Engineer: The target is an elongation factor EFG domain-containing protein, possibly just one domain of it. Its site spans helices, strands and loops, with many nonpolar side chains.

Target sequence: MVSACVSRCMLKALKLAGGQLLEPLMSLEITLGEEHLSPVLADLAQRRGAIHDVQTRHDNKVVLASVPLAEMMGYSTVLRTLTSGNGTFSLQLSSYEAMSSQDQNTLLRKMGGLA

Starting minibinder, 64 residues: PSPAVRRAVRLARRYVRLKREGASARRLRRTVNQMAQIIANADPDDSRVMRRELPRILAQAPHN

Analyst: All structures and binding effects here are computed, and none has been tested by experiment. I mark the target's residues as such; the others are the binder's.

Engineer: What does R29->K + M35->K do?

Analyst: The predicted effect is neutral, so the start remains the incumbent. In helix 2, K29 keeps arginine's contact with target L93 and adds target Q92, while position 35 still only grazes target L69. The binder shifts, trading some contacts for others.

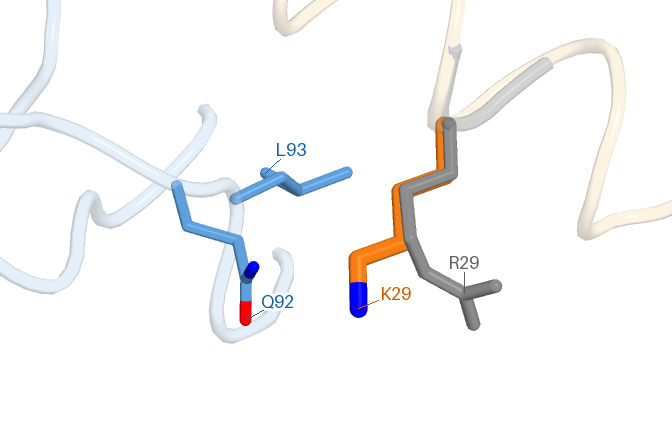
R29->K near target Q92 and L93, with the old binder overlaid on the new pose, the old side chain gray, the new orange and target residues blue. Here and below, any dashes link polar atoms that lie close in one sampled model; only those that persist from model to model count as bonds in the text.

Engineer: And Y15->F + A40->V?

Analyst: This design is predicted to bind more tightly and becomes the incumbent. In a shifted pose, F15 in helix 1 rests on target Y96, whereas tyrosine hardly met the target. V40 in helix 2 keeps the backbone hydrogen bonds to target Y75 and S76 and extends its packing from target F89 to target M72 and Y75. Either gain in nonpolar contact could be responsible.

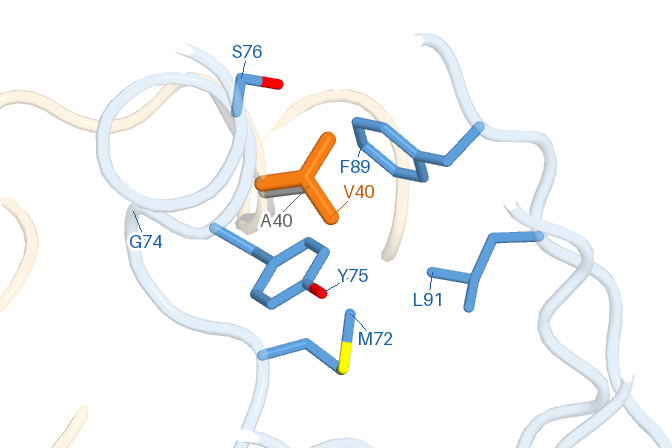
A40->V among target M72, Y75, S76 and F89, with the old binder overlaid on the new pose.

Engineer: What about I39->V?

Analyst: The predicted effect is positive, and V39 carries forward. Like isoleucine, it sits against target L69, M72 and M73, with a backbone hydrogen bond to target G74. The unchanged contacts don't explain the gain; perhaps the smaller side chain fits more easily.

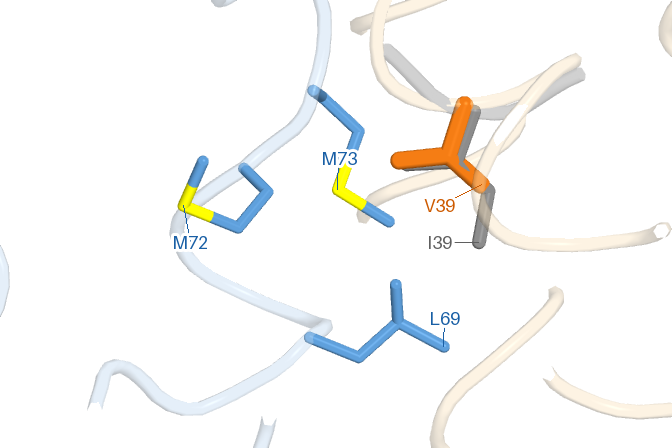
I39->V beside target L69, M72 and M73.

Engineer: How does R51->A + R56->K fare?

Analyst: It is about level by the score, so the incumbent stays. In helix 3, position 51 is marginal to the interface either way, and K56 leans on target M111 as arginine does.

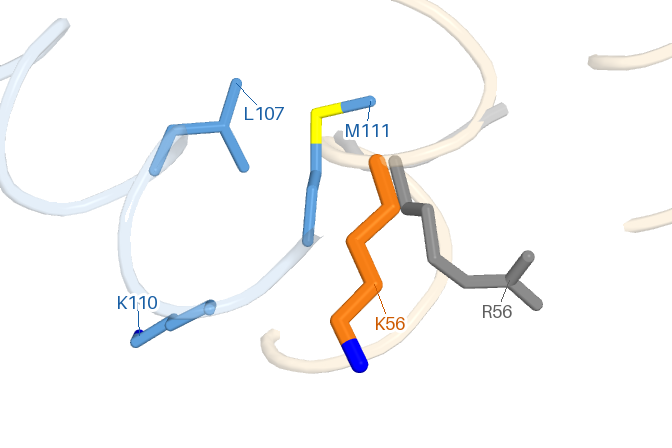
R56->K near target L107, K110 and M111.

Engineer: What happens with N33->F + H63->I?

Analyst: The design is predicted to bind far more weakly. F33 still meets target Q92 but cannot make asparagine's hydrogen bond to the backbone of target L93. In the tail, I63 exchanges histidine's hydrogen bond to target Q20 and packing with target Q20 and L22 for contact with target L21. L58 and A61 lose contacts too, so the cause may be shared.

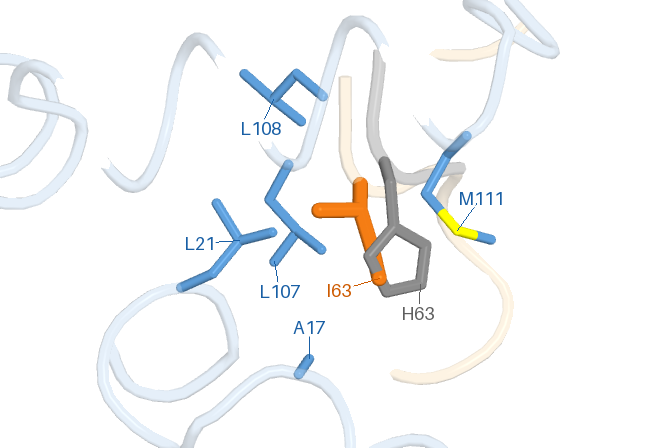
H63->I near target A17, L21 and L107, with the old binder overlaid on the new pose.

Engineer: And F15->I + V40->F?

Analyst: It is far inferior by the score. I15 still contacts target Y96. F40 reaches target L91 but stops packing against target Y75, and neighboring V39 loses target L69 and M72. The ring may be too bulky here, though its effect isn't isolated.

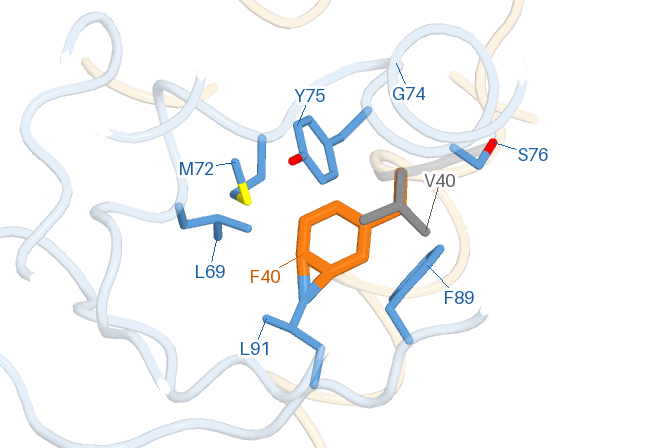
V40->F among target M72, Y75, F89 and L91.

Engineer: What comes of Q37->I + S47->P?

Analyst: The predicted effect is strongly negative. Position 37 loses a faint touch on target L91, and position 47 one on target G74, which explains little. Proline lacks a backbone amide hydrogen and might disturb helix 3.

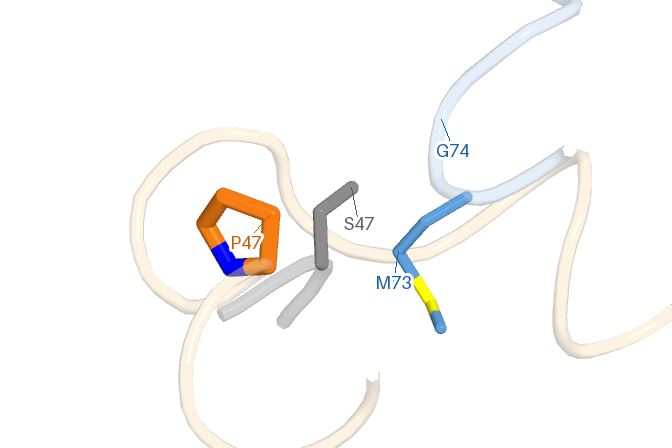
S47->P beside target M73 and G74.

Engineer: How about M50->F + R51->H?

Analyst: This design is predicted to bind more weakly. F50 lies against target M73, as methionine does, while H51 brushes more residues than arginine without settling on any. Contacts appear elsewhere, but M35 loses target L69. Flexible methionine may suit this spot better than a rigid ring.

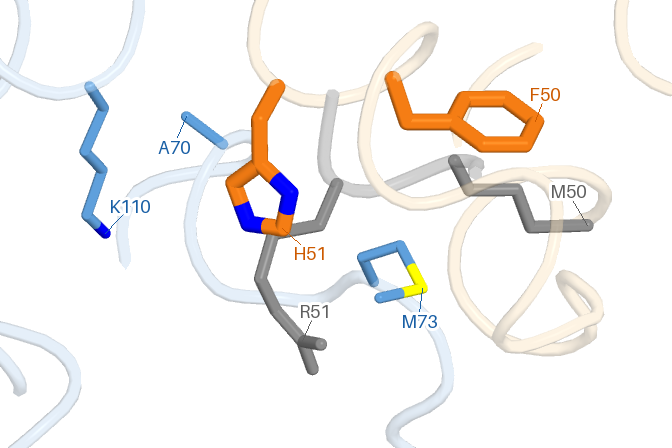
M50->F + R51->H near target A70, M73 and K110.

Engineer: What does N41->Q do?

Analyst: Predicted binding is essentially unchanged, and N41 stays. The longer amide at the end of helix 2 still hydrogen-bonds to target S76, although V40 loses its packing with target Y75.

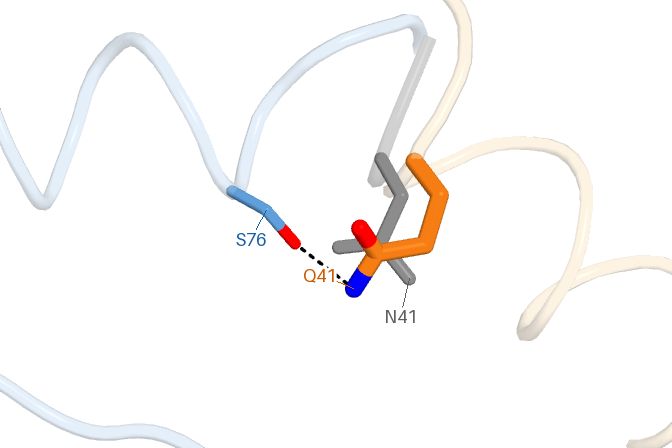
N41->Q beside target S76.

Engineer: And R56->Q + H63->N?

Analyst: It is superior by the score and becomes the incumbent. Q56 retains the contact with target M111, while N63 keeps target L22 but gives up target Q20, hydrogen bond included. The contacts don't account for the gain. Removing a positive charge near target K110 might help, but neither change is tested alone.

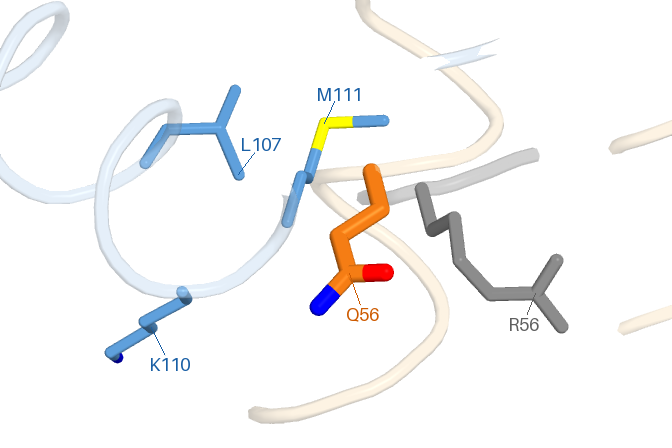
R56->Q near target L107, K110 and M111.

Engineer: Where does F15->W + A59->F land?

Analyst: It is predicted to bind much more weakly. W15 adds a hydrogen bond to its packing partner, target Y96, and F59 in helix 3 spreads from target L21 to target E23, M99 and L107. However, L58 loses target P24 and N63 loses target L22. The larger rings may gain their contacts by displacing other residues.

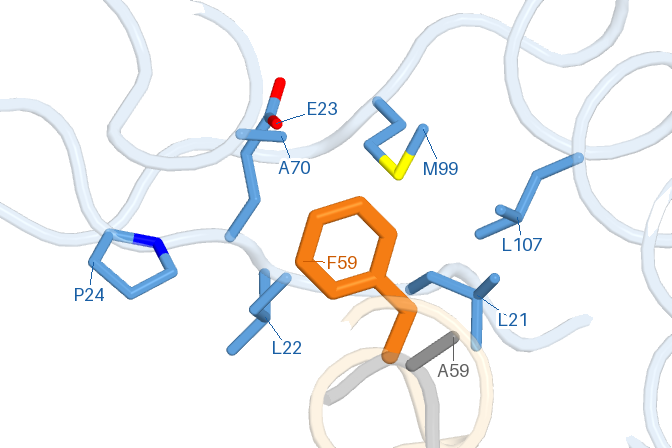
A59->F among target L21, E23, M99 and L107.

Engineer: What about S47->A + Q60->G?

Analyst: The predicted effect is negative. A47 keeps serine's contact with target M73, but G60 has no side chain to replace glutamine's against target L11. V39 and V40 also lose some packing. Glycine's flexibility may additionally loosen helix 3.

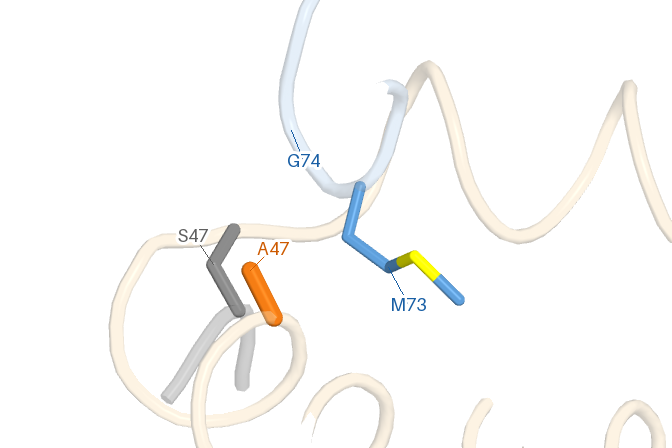
S47->A beside target M73 and G74.

Engineer: How does L58->M + A59->K compare?

Analyst: It is inferior by the score. M58 preserves the contact with target P24, whereas K59 gives up alanine's with target L21, and Q56 comes off target M111. A long, charged side chain plausibly fits poorly beside that leucine, though methionine could contribute.

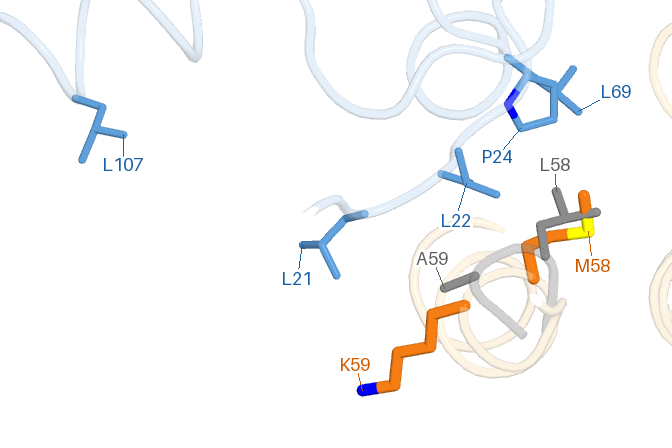
L58->M + A59->K near target L21, L22 and P24.

Engineer: And Q56->A + L58->F?

Analyst: The design is predicted to bind more weakly. F58 keeps target P24 and adds target L69 and Y96, but A56 scarcely reaches target M111, and V40 loses target M72. Shortening position 56 may cost more than the ring supplies, or the ring itself may strain the fit.

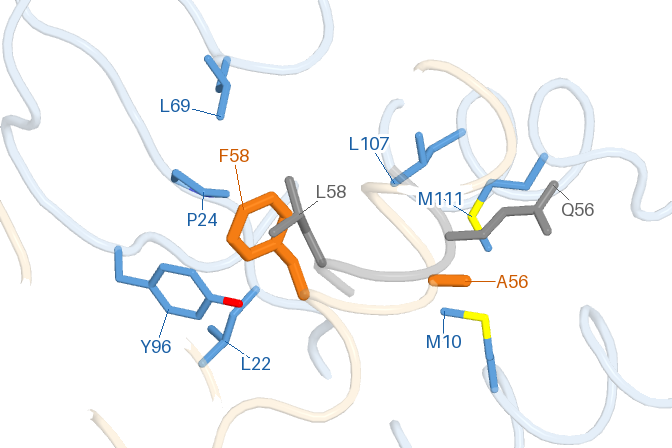
Q56->A + L58->F near target P24, L69, Y96 and M111.

Engineer: What happens with R20->I?

Analyst: The predicted effect is neutral, so R20 stays. This helix 1 arginine only skims target M10, and isoleucine finds no lasting partner, suggesting that the position contributes little.

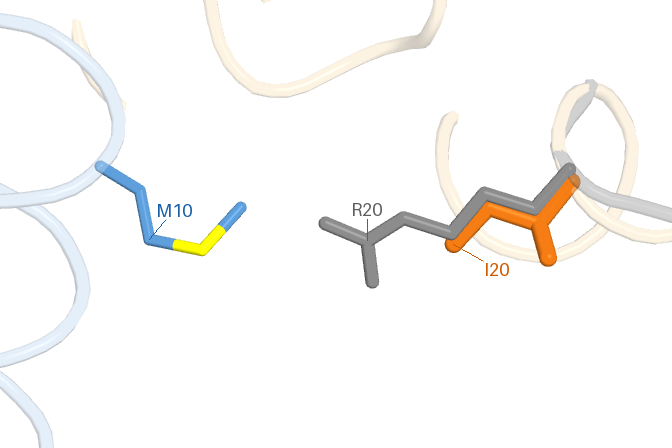
R20->I near target M10.

Engineer: What of L28->Y + N33->W?

Analyst: It is far inferior by the score. In helix 2, Y28 makes fuller contact with target L93 than leucine does, but W33 loses the hydrogen bond to that residue's backbone and most contact with target Q92. Both aromatic replacements of N33 remove this bond, which suggests it matters, although each comes with another change.

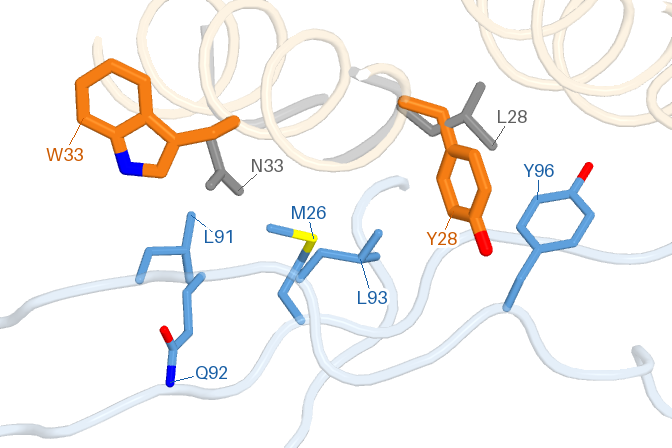
L28->Y + N33->W near target L91, Q92 and L93.

Engineer: How about N41->S + A42->T?

Analyst: The predicted effect is negative. Serine, probably too short, loses the hydrogen bond to target S76, while loop position 42 still only grazes target G74. V40 also loses packing with target Y75, and A59 with target L21, so the missing bond need not be the cause.

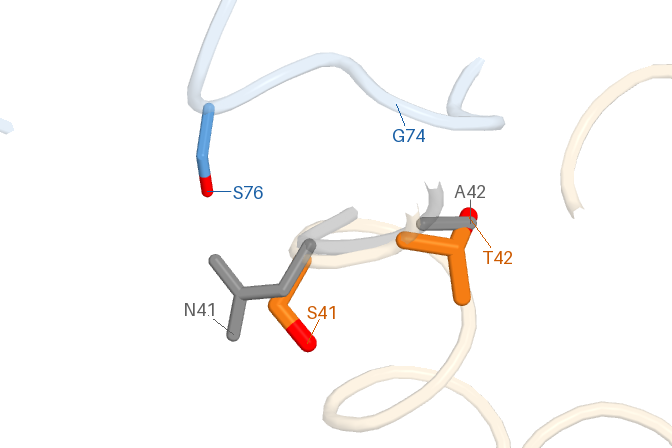
N41->S + A42->T beside target G74 and S76.

Engineer: And V39->A + N41->R?

Analyst: It is predicted to bind about as tightly as the incumbent, which stays. A39 keeps the backbone bond to target G74 but sheds valine's packing, and R41 loses the bond to target S76. The contacts don't explain the tie, which cautions against calling either lost interaction essential.

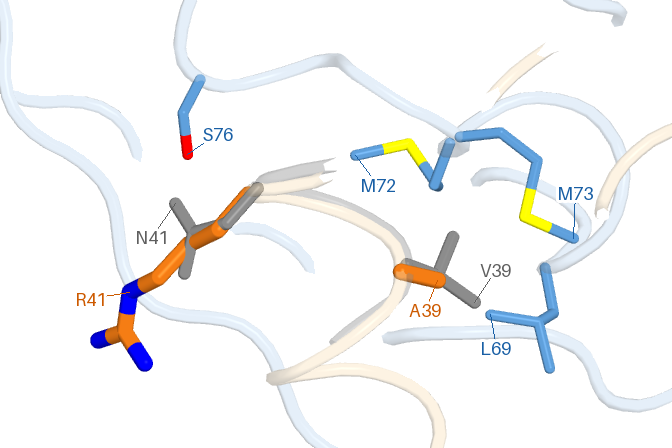
V39->A + N41->R near target L69, M72, M73 and S76.

Engineer: Which design is best overall?

Analyst: The one carrying Y15->F + I39->V + A40->V + R56->Q + H63->N. It is predicted to bind far more tightly than the start, with a confidently modeled interface.

Its sequence: PSPAVRRAVRLARRFVRLKREGASARRLRRTVNQMAQIVVNADPDDSRVMRRELPQILAQAPNN

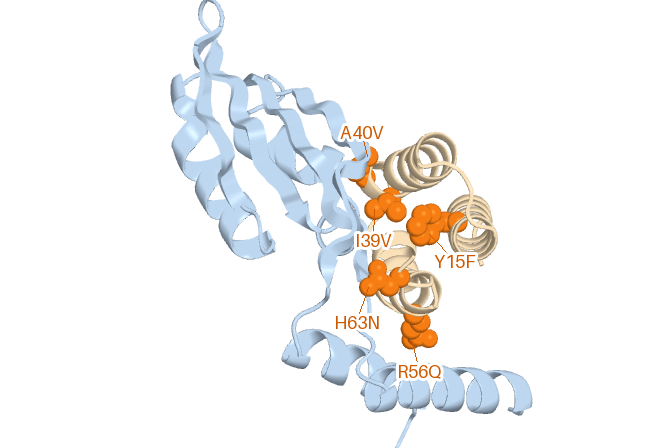
The whole final complex, with the target pale blue, the binder pale orange and side chains that differ from the start as orange spheres.

Engineer: So what does this target want from a binder?

Analyst: The predictions favor compact nonpolar side chains at 39 and 40, against target L69, M72, M73, Y75 and F89, with backbone hydrogen bonds to target G74 through S76. They also appear to favor asparagine at 33, bonded to the backbone of target L93, and phenylalanine at 15 against target Y96. Either amide serves at 41.

Along helix 3, the favored design puts nonpolar M50 and L54 on target M73, L58 on target P24 and small A59 on target L21. Neutral amides at 56, 60 and, in the tail, 63 meet target M111, L11 and L22.

The predictions lean against aromatic rings at 33, 40, 50, 58 and 59, lysine at 59, and proline or glycine in helix 3, though all those warnings come from paired changes. Extra contacts alone are a poor guide, especially when a bulkier side chain gains them while its neighbors lose theirs.